Mutations in a nanobody against an ASCH domain-containing protein

The starting design is a 115-residue nanobody that sits with its CDR loops across the β-strands of its target, an ASCH domain-containing protein from Pseudomonadota. All structures here are modeled, and every effect on binding is a prediction drawn from them rather than a measurement.

Target: MIHRLKILPEYFEAVKQKVKRAEFRKNDRDFKVGDLLLLEEYDKTNNQYTGRFILVRITHVTDLADWAAGYVMLSIDNLSSGKALRVTKSNER

Starting nanobody: QLQLVESGGGLVQAGGSMRLSCAASRNIADALMGWHRQAPGKQRELVADIDGTATYYADSVKGRFTISRDNTKNTVYLQMNSLKVEDTAVYYCIAFDFDARKAYWGQGTQVTVSS

Predicted complex (target, then binder):
Amino acid sequence: MIHRLKILPEYFEAVKQKVKRAEFRKNDRDFKVGDLLLLEEYDKTNNQYTGRFILVRITHVTDLADWAAGYVMLSIDNLSSGKALRVTKSNER
Amino acid sequence: QLQLVESGGGLVQAGGSMRLSCAASRNIADALMGWHRQAPGKQRELVADIDGTATYYADSVKGRFTISRDNTKNTVYLQMNSLKVEDTAVYYCIAFDFDARKAYWGQGTQVTVSS
């Protein structure tokens, strides 16, 4: 499964540099090991995607039920990254 | 629009080999390509995928299956060796187009492994 997720620019850069190797997320999408996250950089100030993305693989899911009910920590491994040529055509739905 | 057509499925004895092909209707060099399968009464599961040259395999097929791609033919392959009865499933080709941010699926091909 491929899950599209928004990511703020400072966290995007940390993931790109492999300094940030985990995602803390509400488990509203049944995340599984082997699933892909398409992390799409989102500029909150201008309410728009920048077009930059990083594809990452979920390598481990830590259930946080005892600490933060409904949340998981997703261990991630970086794959493709780049900038979509059609950012201005908005695919937001 | 991206169309995917699988071929190469059929009946095979346990321990045998089979190669699946998935032909794409346009260039796939920049797409993530992959194979998922669905056995009777089970959820669809990832088998393998490839992004550029980076490959990933489900633990259940690692060492037995090999995914590869030929971008000049817009085709992705799944070489399945040492087949087991539990590999019996409908196998689906998937392409993820990063520009469209959309997944495309083939119609599936049946693989049946007899003991």

Numbering runs sequentially along each chain, with no antibody scheme. In CDR1, L32 rests on target L36. In CDR2, D49 forms a salt bridge with target R57, D51 hydrogen-bonds to target S80, and Y56 lies against target G34 and R57. In CDR3, F96 covers target I2 and L38, F98 meets target F53 and L55, and the backbone of D99 hydrogen-bonds to target N91. Binder R101 lies over target L38 and pairs with E40, close to the target's own positive R4.

1. F96L replaces the CDR3 ring that covers target I2 and L38. Against the starting design, the variant is predicted to bind more weakly. It has no reliable pose, so its contacts are unknown, but a smaller aliphatic side chain may cover this hydrophobic patch less well.

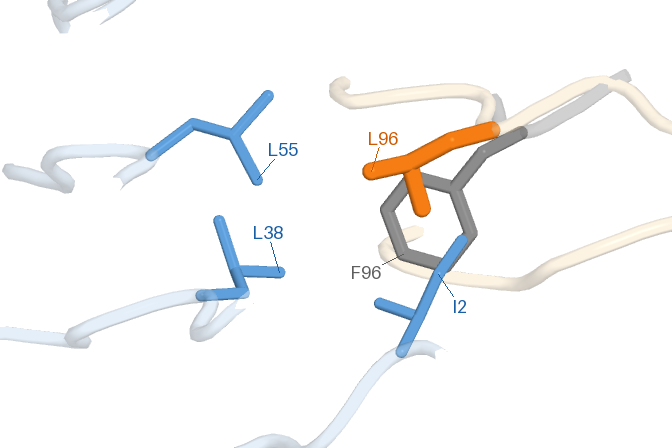
F96L beside target I2, L38 and L55, with the old side chain gray, the new one orange and target residues blue. Here and below, any dashes link polar atoms that lie close in one sampled model; the text follows the consensus of the predictions, so the two can differ.

2. A54K lengthens a CDR2 residue that has no stable contact with the target. With it, the nanobody likely ranks above the starting design, and this becomes the current lead. K54 hydrogen-bonds to the backbone of target N78 and lies along L79. Reach is the probable reason, since lysine offers both a hydrocarbon stem and a donor at its tip.

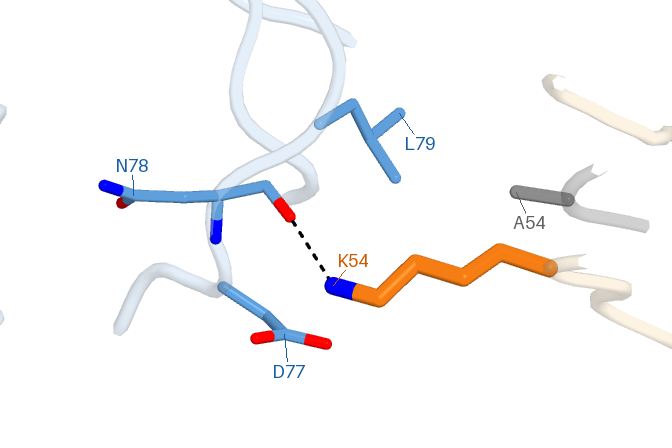
A54K with target D77, N78 and L79.

3. D51Y+F96N changes the aspartate bonded to both the backbone and side chain of target S80, along with the ring on target I2 and L38. Relative to the current lead, the pair is likely detrimental to binding. Y51 leans on S80 and keeps one hydrogen bond but loses the backbone one, while N96 reaches only I2. The pose shifts, and binder F98 trades a contact it has in the lead with target S80 for one with I2. Either mutation could be responsible.

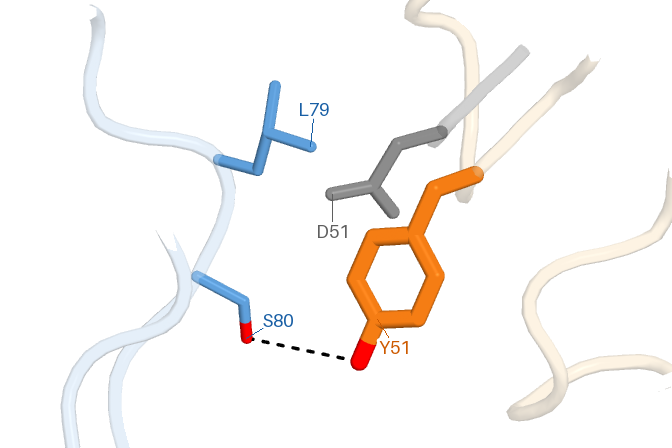
D51Y with target L79 and S80.

4. L32K puts a charge on the CDR1 residue that rests on target L36. Swapping it in is expected to leave a much weaker binder than the current lead. No convincing pose emerges, plausibly because burying an amine against a leucine costs solvation and returns little.

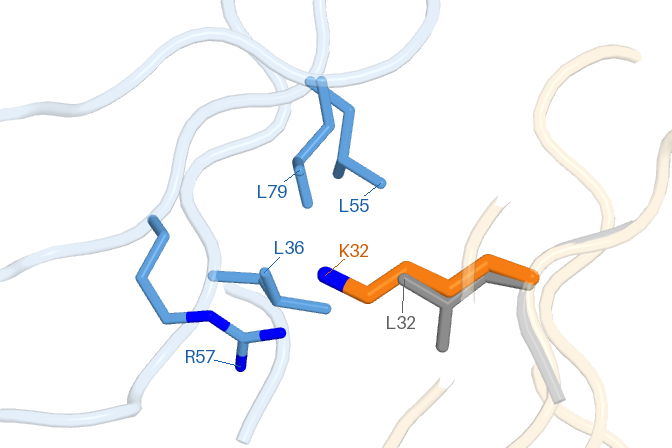
L32K laid onto the earlier design's pose, with target L36, L55, R57 and L79.

5. D51N+Y56F neutralizes the partner of target S80 and takes the hydroxyl off the ring against target G34 and R57. Compared with the current lead, the variant is predicted to bind less tightly. F56 keeps both contacts, whereas N51 gives up S80 and bonds to the backbone of target L79. That points toward position 51, though the two mutations are not tested separately.

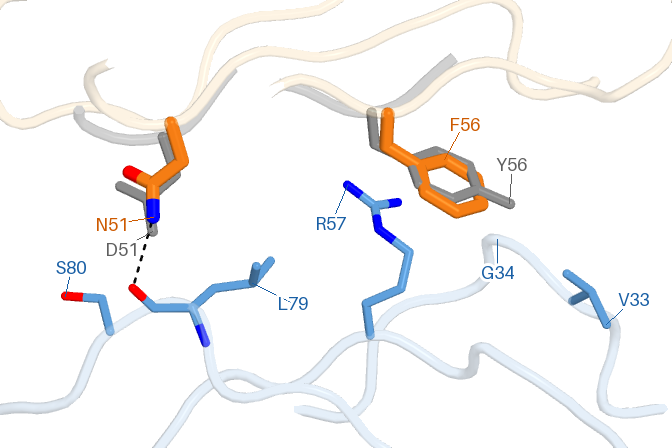
D51N+Y56F with target V33, G34, R57, L79 and S80.

6. D49G removes the carboxylate paired with target R57. With this mutation, the nanobody likely ranks far below the current lead. It cannot be placed reliably on the target. Losing the salt bridge is the simplest explanation, although glycine may also loosen the start of CDR2.

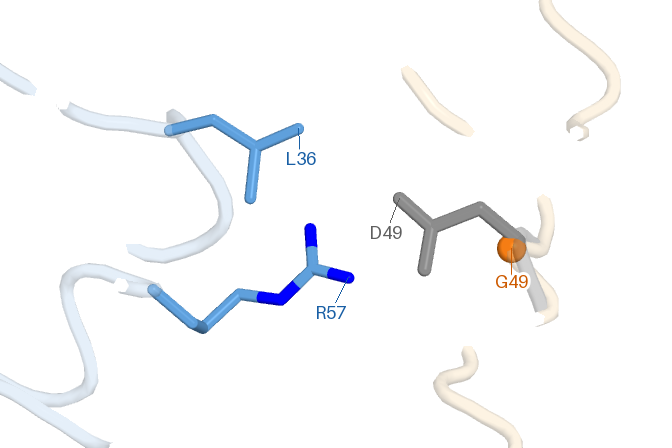
D49G superposed on the earlier design's pose, with target L36 and R57.

7. D99S+R101F alters two CDR3 residues. In the current lead D99 has no persistent contact, while R101 touches target L38 and F53, pairs with E40 and sits near R4. The combination is likely beneficial for binding, and both mutations join K54 in the lead. S99 meets target L85, and F101 spreads over target R4, L38, E40, F53 and A84. Broader packing and relief of the repulsion with R4 may outweigh the lost salt bridge, but the credit belongs to the pair.

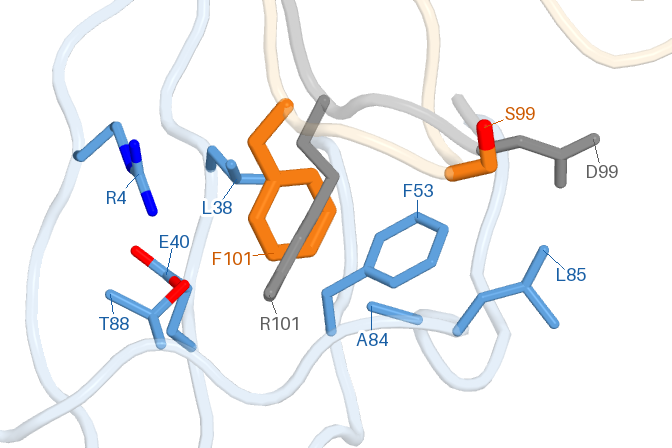
D99S+R101F with target R4, L38, E40, F53, A84, L85 and T88.

8. D51A on its own strips away the group that hydrogen-bonds to target S80. The swap is expected to leave a far weaker binder than the current lead. The variant lacks a dependable pose. A methyl group cannot accept hydrogen bonds, so the result suggests that those to S80 help anchor CDR2.

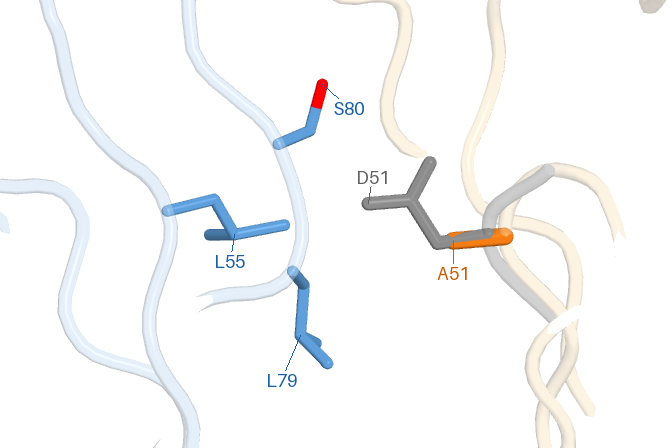
D51A with target L55, L79 and S80.

9. D49K+D51F replaces the two aspartates that engage target R57 and S80. Set against the current lead, the variant is predicted to bind much more weakly. Its placement is uncertain, but in the old pose lysine would face a like charge and phenylalanine would offer S80 no polar partner.

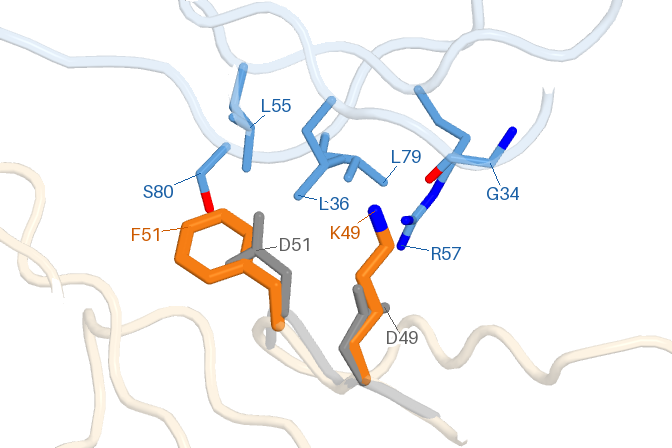
D49K+D51F laid onto the earlier design's pose, with target G34, L36, L55, R57, L79 and S80.

10. Y56L exchanges the ring against target G34 and R57 for a branched side chain. With Y56L, the nanobody likely falls far below the current lead, and no clear binding mode appears. Since phenylalanine keeps these contacts in variant 5, a flat ring probably suits the surface formed by glycine and arginine better than leucine does.

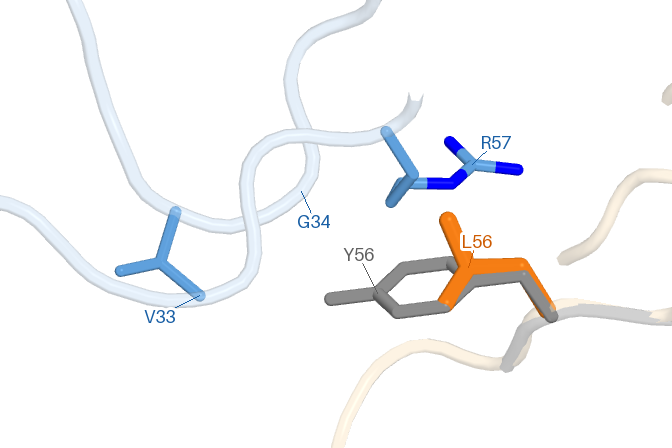
Y56L overlaid on the earlier design's pose, with target V33, G34 and R57.

11. D49K+F101H reverses the charge facing target R57 and puts a smaller, polar ring at the position covering target R4, L38, E40, F53 and A84. This is likely very detrimental to binding relative to the current lead. There is no trustworthy pose to inspect. Given D49G, the charge reversal could be enough, so the effect of histidine remains unknown.

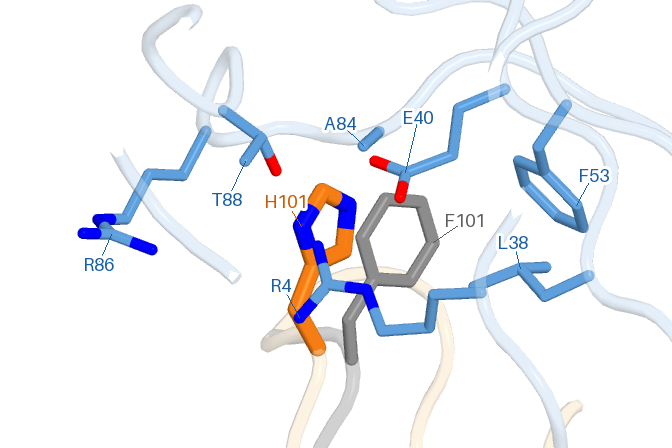
F101H laid onto the earlier design's pose, with target R4, L38, E40, F53, A84, R86 and T88.

12. D51S offers target S80 a short hydroxyl in place of the carboxylate. Swapping it in is predicted to give a much poorer binder than the current lead. S51 makes no lasting contact, binder K54 no longer lies along target L79, and binder F98 leaves target S80. Serine is polar but seems too short to hold this spot, and the neighboring contacts may depend on that hold.

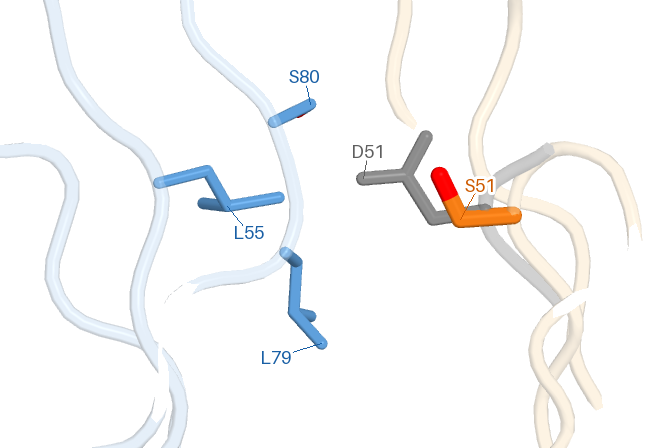
D51S with target L55, L79 and S80.

13. A103T enlarges a CDR3 residue with no consistent target contact. With A103T, the nanobody likely ranks above the current lead, and the mutation is kept. T103 only grazes target I2, which hardly explains the gain. A β-branched residue might steady the base of the loop, but that is conjecture.

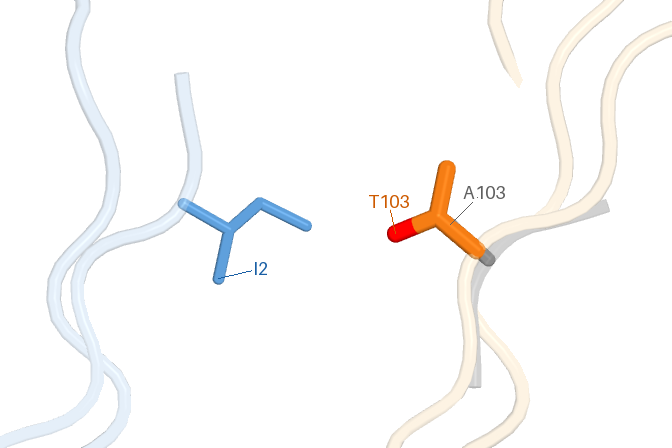
A103T with target I2.

14. D49K+F101H returns, now on the lead carrying T103, where D49 pairs with target R57 and F101 covers target R4, L38, E40 and F53. The pair is again likely to be severely detrimental to binding. The pose is unresolved, and T103 apparently cannot offset the two changes, one of which would set lysine against arginine.

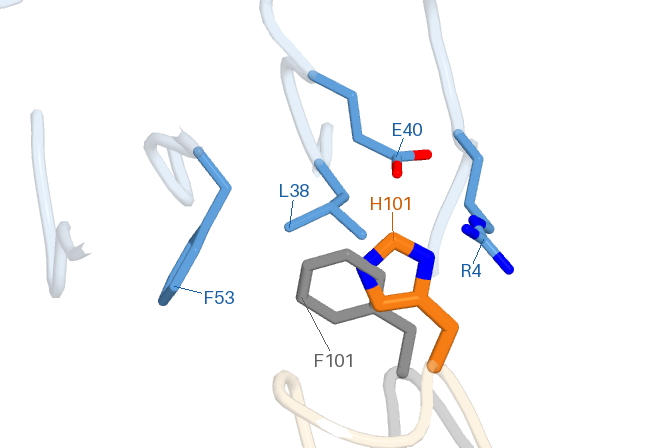
F101H superposed on the earlier design's pose, with target R4, L38, E40 and F53.

15. F101A removes just the ring over target R4, L38, E40 and F53. The swap is expected to leave a weaker binder than the current lead. A101 merely brushes R4 and L38, so lost packing is the likely cause. This supports a contribution from the ring itself, though it does not tell us what S99 adds.

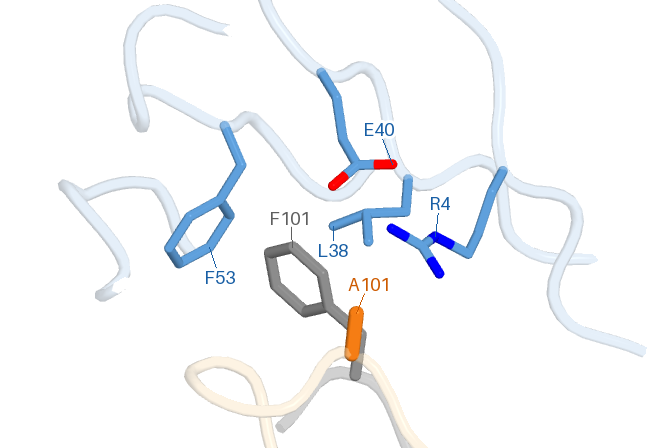
F101A with target R4, L38, E40 and F53.

16. K54D+F96D puts acids in place of the lysine on target N78 and L79 and the ring on target I2 and L38. Versus the current lead, the variant is predicted to bind far more weakly, and it has no well-defined pose. An aspartate side chain cannot donate lysine's hydrogen bond and is poorly suited to a hydrophobic patch, so both mutations may contribute.

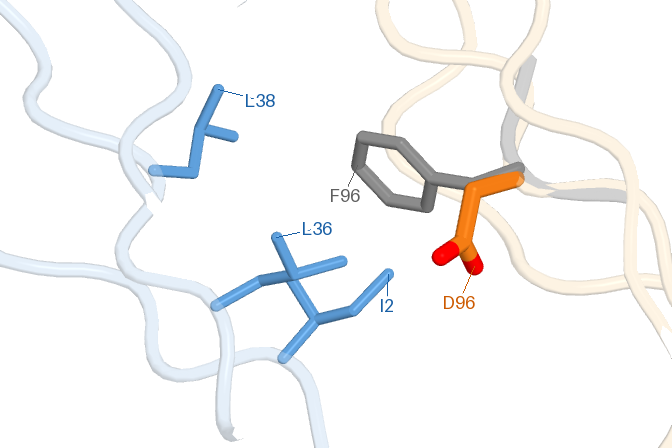
F96D laid onto the earlier design's pose, with target I2, L36 and L38.

The best design overall is variant 13, which carries A54K+D99S+R101F+A103T. It is predicted to bind far better than the starting design, with moderate confidence in the modeled interface.

Final nanobody: QLQLVESGGGLVQAGGSMRLSCAASRNIADALMGWHRQAPGKQRELVADIDGTKTYYADSVKGRFTISRDNTKNTVYLQMNSLKVEDTAVYYCIAFDFSAFKTYWGQGTQVTVSS

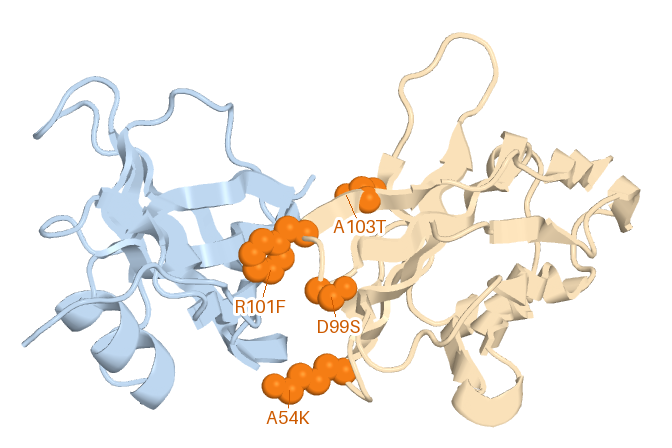
The whole final complex, with the target pale blue, the binder pale orange and the side chains that differ from the start as orange spheres.

On this target, the predictions favor hydrophobic cover for the exposed strands: binder L32 on target L36, F96 on target I2 and L38, and F101 across target R4, L38, E40 and F53. Binder F98 adds a ring on target F53, L55 and S80, although it is never varied. In CDR2 they favor more specific chemistry, with an aspartate at 49 for target R57, another at 51 for target S80, a long donor such as lysine at 54 for target N78 and L79, and an aromatic ring at 56 for target G34 and R57. Threonine is preferred to alanine at binder position 103 for unclear reasons, and S99 is supported only together with F101. The predictions argue against charge at binder position 32 and probably 96, against smaller side chains at 56, 96 or 101, and strongly against giving up either aspartate at 49 or 51.